The starting design is an antibody Fv directed at a eukaryotic phosphoribosyl-AMP cyclohydrolase.

Target sequence: MEVLFKPTKASEVPIRHDYDQAVSYFVGAAAAGDDIGIKEDKGFAINPWTAVRFENSKTILNADSATAMGEYYFTTLEGTVAKVEYTFQYKRGADGNLKIVVHHSSLPYSP

Starting design: VH: QVQLQQPGSELVRPGASVKLSCKASGYSIDFALMHWVKQRPGQGLEWIGNILNIFSLINYNEKFKRKATLTVDTSSNTAYMELSSLTSEDSAVYFCTVHIGDYWGQGTSVTVSS VL: DVVMTQTPLSLPVSLGDQASISCRSSQSLLSRNGINLLHWYLQKPGQSPKLLIYKASERDSGVPDRFSGSGSGTDFTLKISRVEAEDLGVYFCSQMVYKRGTFGGGTKLEIK

Structure prediction before any mutation:
Amino acid sequence: MEVLFKPTKASEVPIRHDYDQAVSYFVGAAAAGDDIGIKEDKGFAINPWTAVRFENSKTILNADSATAMGEYYFTTLEGTVAKVEYTFQYKRGADGNLKIVVHHSSLPYSP
Amino acid sequence: QVQLQQPGSELVRPGASVKLSCKASGYSIDFALMHWVKQRPGQGLEWIGNILNIFSLINYNEKFKRKATLTVDTSSNTAYMELSSLTSEDSAVYFCTVHIGDYWGQGTSVTVSS
Amino acid sequence: DVVMTQTPLSLPVSLGDQASISCRSSQSLLSRNGINLLHWYLQKPGQSPKLLIYKASERDSGVPDRFSGSGSGTDFTLKISRVEAEDLGVYFCSQMVYKRGTFGGGTKLEIK
Repeated sequence: MEVLFKPTKASEVPIRHDYDQAVSYFVGAAAAGDDIGIKEDKGFAINPWTAVRFENSKTILNADSATAMGEYYFTTLEGTVAKVEYTFQYKRGADGNLKIVVHHSSLPYSP
Repeated sequence: QVQLQQPGSELVRPGASVKLSCKASGYSIDFALMHWVKQRPGQGLEWIGNILNIFSLINYNEKFKRKATLTVDTSSNTAYMELSSLTSEDSAVYFCTVHIGDYWGQGTSVTVSS
Repeated sequence: DVVMTQTPLSLPVSLGDQASISCRSSQSLLSRNGINLLHWYLQKPGQSPKLLIYKASERDSGVPDRFSGSGSGTDFTLKISRVEAEDLGVYFCSQMVYKRGTFGGGTKLEIK
């Protein structure tokens, strides 16, 4: 099972090639467990975000794939908003459902 | 504040199905590794399975693979576990919990009564 | 399958005593990355379990320092240096991870 996953808060393993490595980023090394937990991972999803809002810019549709770019906004407990830019790619799997195959996040340019 | 809200009790007939809910607040359910845990009266804890919805990943304890079905509804920020073909052995308290047990629901007491 | 065995099953104490609870795993819980995948929970009567210790030795936020966890690999210990009334209940050890979860059978800490 393959994905190209590049989050914004990983330095030792910044690009991940499967869902196991992507899971570790989201849940943290302890919750990922076994040999799939990556030590640097603190768990993106464990930190309390009070809201997540998506603003999709455009989706390019093909017969068996879709590519989307946009922004998502994470609101902290303190009420500050972190803006993150995304590129997602989906591919139709053998079961007919769309599966994510590219999940790339980047921070907005900061001079 | 992260909270997991479960209904207090469900009374169901043998052979029927029940769909238990776990509503998250202060947290997006899509990013949660949501576990379900069974506790029969006076007994220990049994892990049923988990779901991580952002990647459509579901894992089951083999013992529950034909008993439980885990889903998430993103629009309501709610995780669900459906228990099928209920018997008296399914009478228990069912908890939802996140990641390594950082937050727990209060549990739903399911009573299977003929 | 990983099997976790807790001893004792019941631990009667007087308030102020030290308590020690053991958890033994049938397989090593030490990951290749140096993480002990063993957590401790307390379930008070009528309540949900609450996390006490994670990764064998790390206290969760708000857990008093009279609780300590130790051990690695297959043998783990939870100690309470001076038992208080609020500590009474059932203690569980667990590995609860992305691909699987297992709980020990529980240790009931109760008044003599």

All structures and binding outcomes here come from computation, and none has been measured. Numbering is sequential along each chain; binder residues are marked VH or VL, and unmarked residues are the target's.

The Fv sits over the helical stretch from Y19 to A32. VH CDR2 covers its first half, while VH F31 lies among F26, F44, A45, V52 and F74. The VL loops meet the helix end and the following loop, with VL R32, VL K99 and VL R100 forming salt bridges to D35, D20 and D34, respectively. This design is the first reference, and edits carry forward only when they improve on the reference.

## Round 1: VL position 31

VL S31→A, in CDR1, leaves predicted binding about level. Serine grazes D34 and D35, whereas alanine rests against D34, so the hydroxyl appears dispensable.

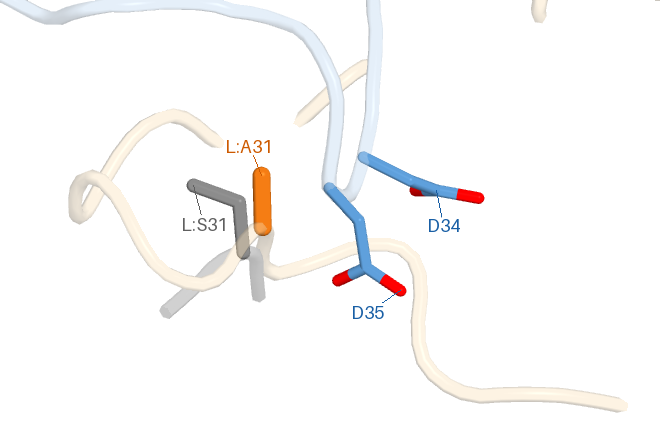
VL S31→A is shown with the old side chain gray, the new one orange, and target D34 and D35 blue. Throughout, dashed lines are the polar contacts of just the one model drawn; some don't hold up in repeat predictions, and the text doesn't count them.

## Round 2: VL position 100

VL R100→Y, in CDR3, brings no appreciable predicted change. The salt bridge to D34 disappears and tyrosine finds no lasting partner. VL R32 also trades its salt bridge for backbone hydrogen bonds with D34 and D35, which may compensate.

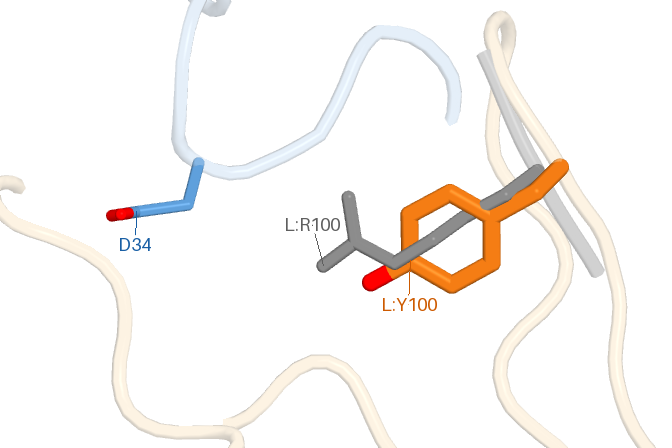
VL R100→Y is shown with target D34.

## Round 3: VL position 98

The CDR3 edit VL Y98→R is predicted to be neutral. Arginine gives up I36 but keeps the contacts with V23 and A32 and the backbone hydrogen bond to A31, which does not require an aromatic ring.

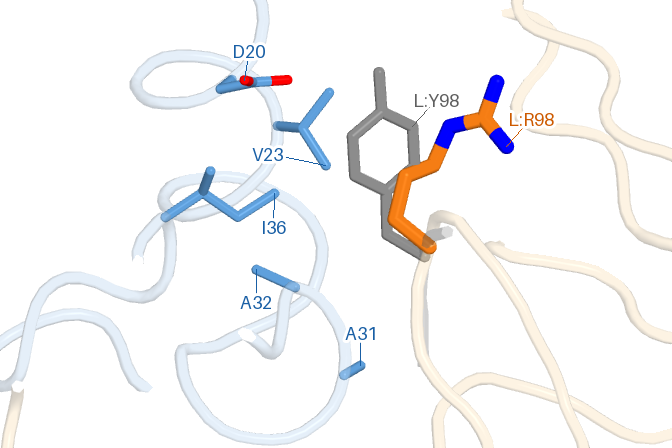
VL Y98→R is shown with target V23, A31, A32 and I36.

## Round 4: Both CDR3 loops

VH H99→W, VL V97→Y and VL Y98→N together cause a large predicted loss. The original residues touch V27, G33 and the helix end around A32, respectively. The variant cannot be placed reliably, so its contacts are unknown. Larger rings might crowd the helix, but no single edit can be blamed.

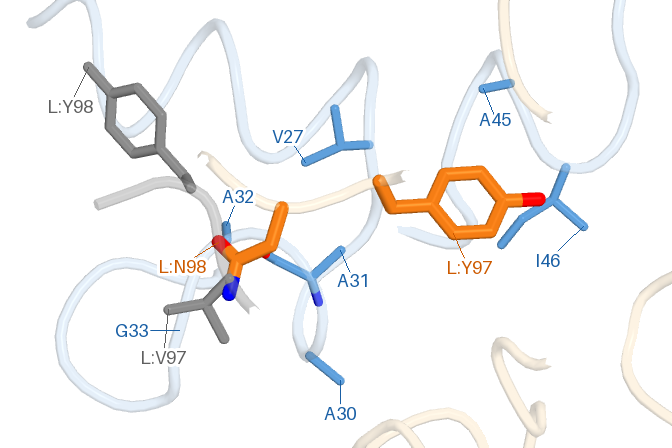
VL V97→Y and VL Y98→N are shown with target V27 and A30 through G33.

## Round 5: Edits in three loops

Combining VH G26→R and VL S31→G, both in CDR1, with VL R100→L makes little predicted difference. At VH 26, glycine skims W49 and T50, while arginine reaches L77. VL G31 stays marginally in touch with D34, and VL L100 forfeits the salt bridge, again without evident net cost.

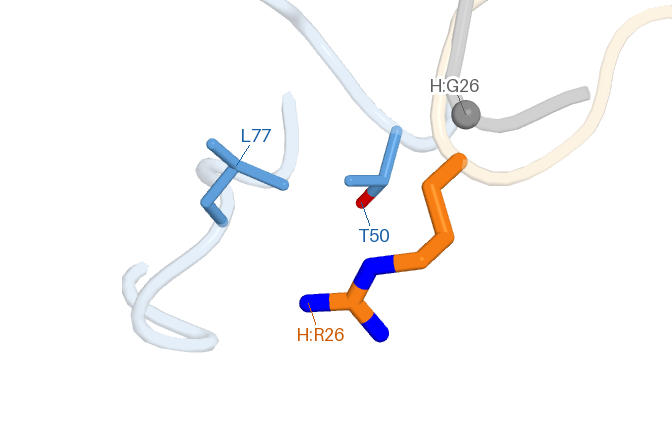
VH G26→R is shown with target T50 and L77.

## Round 6: VL position 33

With VL N33→Q, in CDR1, predicted binding holds steady. Asparagine hydrogen-bonds to the G37 backbone, while the longer glutamine only brushes G37, I38 and K39. That bond seems to contribute little.

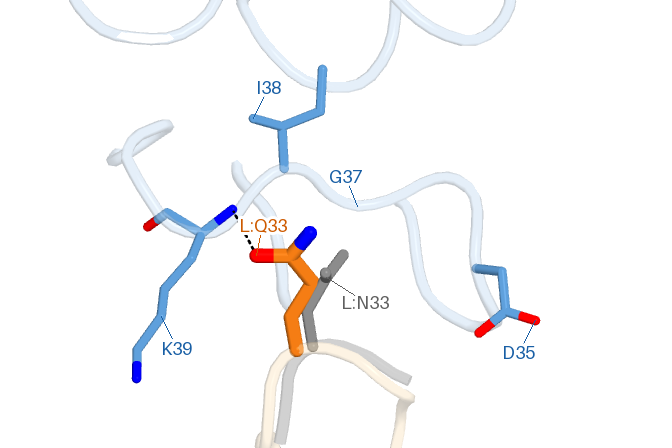
VL N33→Q is shown with target G37, I38 and K39.

## Round 7: VH position 28

VH S28→G, in CDR1, yields neither a predicted gain nor a loss. A glancing contact with V52 gives way to a backbone hydrogen bond with W49, and VH Y27 shifts its packing from A45 to F44. Glycine's flexibility may offset the new bond.

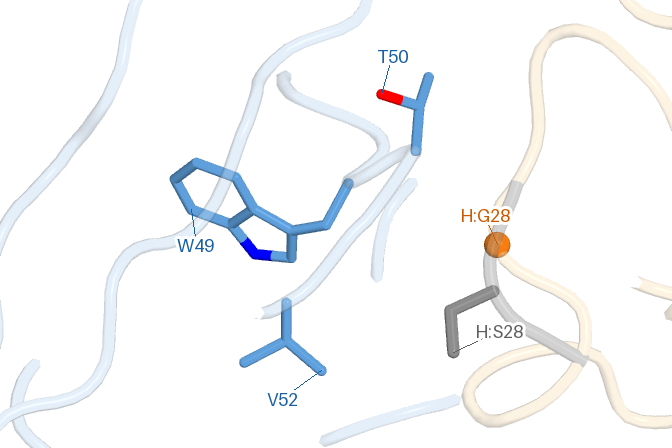
VH S28→G is shown with target W49, T50 and V52.

## Round 8: VH position 55

VH F55→Y, in CDR2, produces a large predicted gain and becomes the reference. The ring still lies against Y19, A22 and F26, exchanges V23 for target I100, and now hydrogen-bonds to H103. Nearby packing adjusts, with VH F31 moving from F44 to Y72 and VH L57 meeting Y19.

The only chemical addition is a hydroxyl. It probably helps by reaching a polar partner within a largely hydrophobic site while preserving aromatic packing.

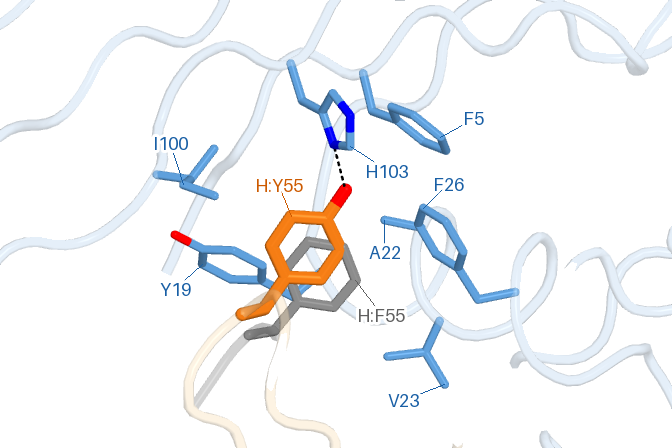
VH F55→Y is shown with target Y19, A22, F26, I100 and H103.

## Round 9: VH position 100

VH I100→Y, in CDR3, is predicted to match the new reference. Isoleucine touches A31, and tyrosine covers A30 as well. These small alanines may offer too little surface to reward a larger ring.

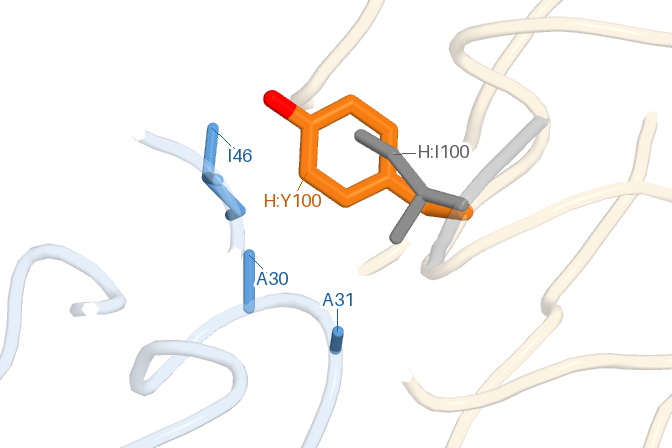
VH I100→Y is shown with target A30, A31 and I46.

## Round 10: Both CDR2 loops and VL CDR3

VH Y55→I, VL K55→V and VL R100→H jointly give a large predicted loss. VH I55 touches V23 and F26 but no longer reaches Y19, A22, target I100 or H103. VL V55 draws back from A30, and VL H100 lacks the salt bridge to D34.

Removing the tyrosine is the likeliest cause, given round 8 and the earlier tolerance at VL 100, although this round does not isolate it.

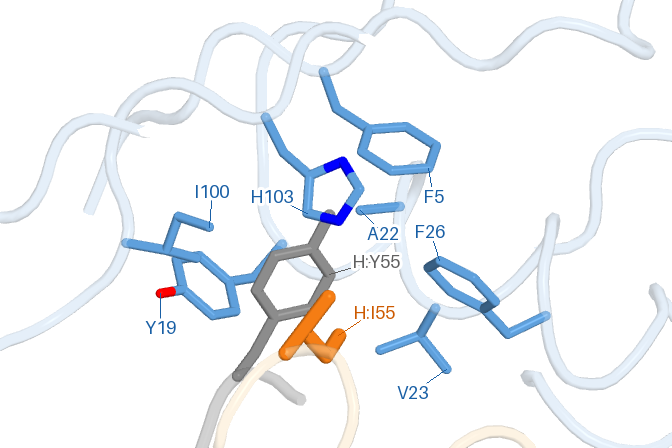
VH Y55→I is shown with target Y19, V23, F26 and H103.

## Round 11: VL position 31

VL S31→K results in a predicted loss. Lysine presses against D34, which serine only grazed. Next door, VL R32 gains a salt bridge and rearranges its hydrogen bonding to D35, while VL N33 leaves K39.

These contacts do not clearly explain the result. Since alanine and glycine were tolerated in earlier variants, a long side chain may disturb this loop despite its complementary charge.

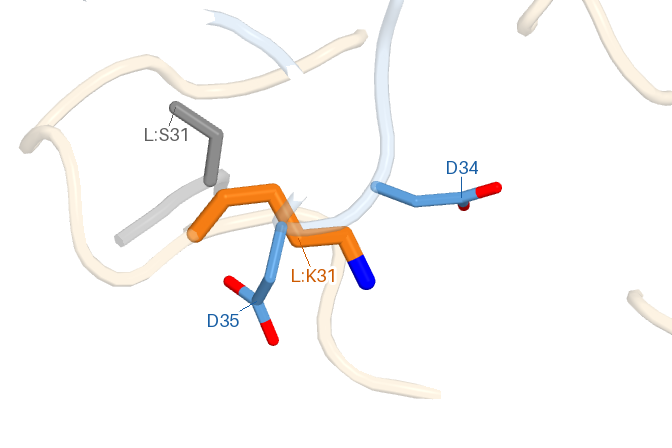
VL S31→K is shown with target D34 and D35.

## Round 12: VH CDR1, VH CDR2 and VL CDR3

VH D30→T, VH N53→T and VL K99→R deliver a predicted gain, and all three join VH Y55 in the reference. At VH 30, aspartate scarcely reaches F54, whereas threonine settles against V52 and F54. VH F31 also regains F44. Neither residue at VH 53 holds a stable contact, and VL R99 keeps lysine's salt bridge to D20 while losing I36.

Replacing a charge with a small, partly nonpolar side chain plausibly suits the hydrophobic strand, but the credit cannot be divided among the edits.

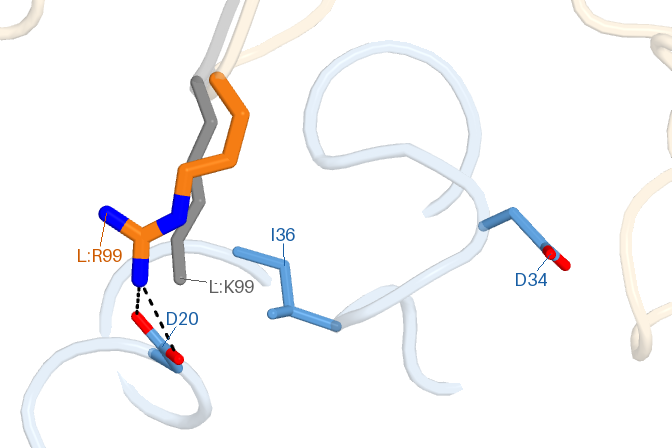
VL K99→R is shown with target D20, D34 and I36.

## Round 13: Both CDR1 loops and VH CDR3

For VH S28→L, VH I100→V and VL L30→H, the outcome is a predicted loss. VH L28 keeps serine's contacts and adds packing against W49 and T50, yet VH T30 loses V52 and F54, and VH F31 loses V52. VH V100 still meets A31, and VL H30 drops a faint contact with D34.

The leucine may lever its neighbours off the strand, though the other edits could also contribute.

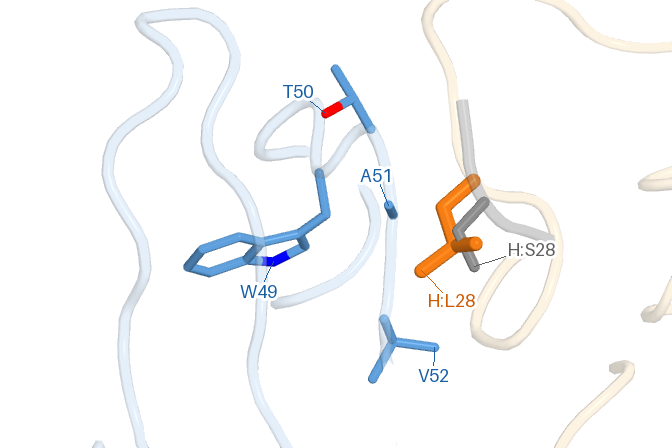
VH S28→L is shown with target W49, T50, A51 and V52.

## Round 14: VL position 30

VL L30→N, in CDR1, has essentially no predicted effect. Leucine only skims D34 and asparagine makes no persistent contact, consistent with a peripheral position.

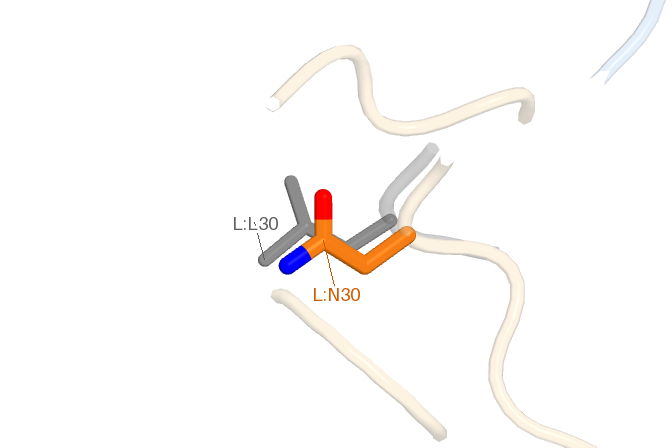
VL L30→N is shown with no target residue near enough to draw.

## Round 15: VL position 100

After VL R100→S, predicted binding is about the same. In this reference the arginine already lacks a stable target partner, and serine finds none either.

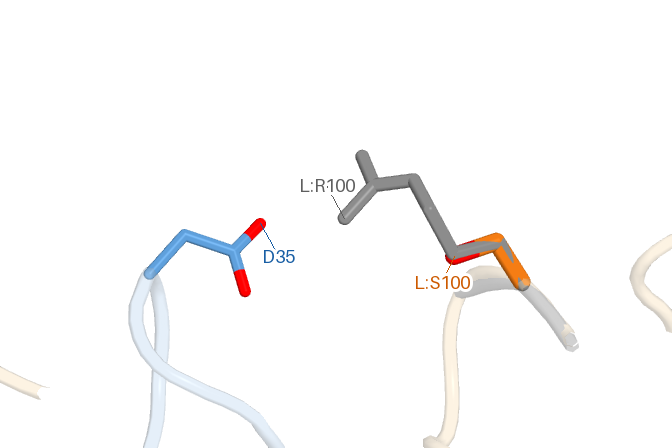
VL R100→S is shown with target D35.

## The resulting design

The best design is that of round 12, a large predicted gain over the start. It carries VH D30→T, VH N53→T, VH F55→Y and VL K99→R, and its interface is modelled with confidence.

Final sequence: VH: QVQLQQPGSELVRPGASVKLSCKASGYSITFALMHWVKQRPGQGLEWIGNILTIYSLINYNEKFKRKATLTVDTSSNTAYMELSSLTSEDSAVYFCTVHIGDYWGQGTSVTVSS VL: DVVMTQTPLSLPVSLGDQASISCRSSQSLLSRNGINLLHWYLQKPGQSPKLLIYKASERDSGVPDRFSGSGSGTDFTLKISRVEAEDLGVYFCSQMVYRRGTFGGGTKLEIK

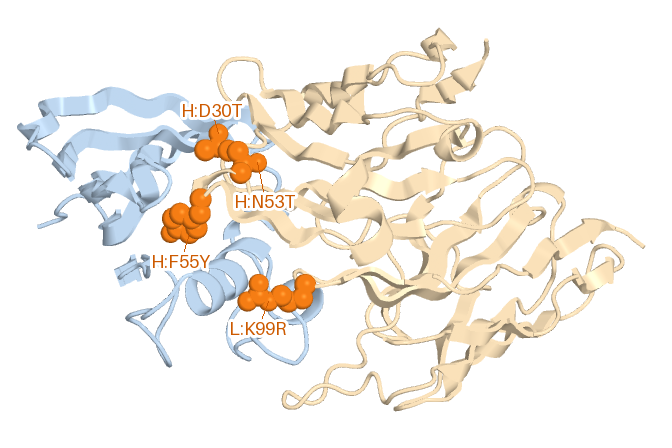
The whole complex is shown with the target pale blue, the binder pale orange, and side chains that differ from the start as orange spheres.

## What the target favors

The predictions most clearly favor tyrosine at VH 55, with its ring against Y19, A22, F26 and target I100 and its hydroxyl bonded to H103. VH F31, never varied, occupies the adjoining aromatic cluster. Small residues appear to suit the strand at V52 and F54: serine or glycine at VH 28 and, on evidence from a combined edit, threonine at VH 30.

On the VL side, the favored design retains a positive charge at VL 99 facing D20 and a backbone hydrogen bond from VL 98 to A31. VL 30, VL 33, VL 100 and VH 100 tolerate the single edits tried, without predicted benefit.

The predictions disfavor lysine at VL 31, even beside an acidic loop. More tentatively, because the edits came in groups, they argue against isoleucine at VH 55, added bulk at VH 28, and larger rings at VH 99 and VL 97 combined with asparagine at VL 98.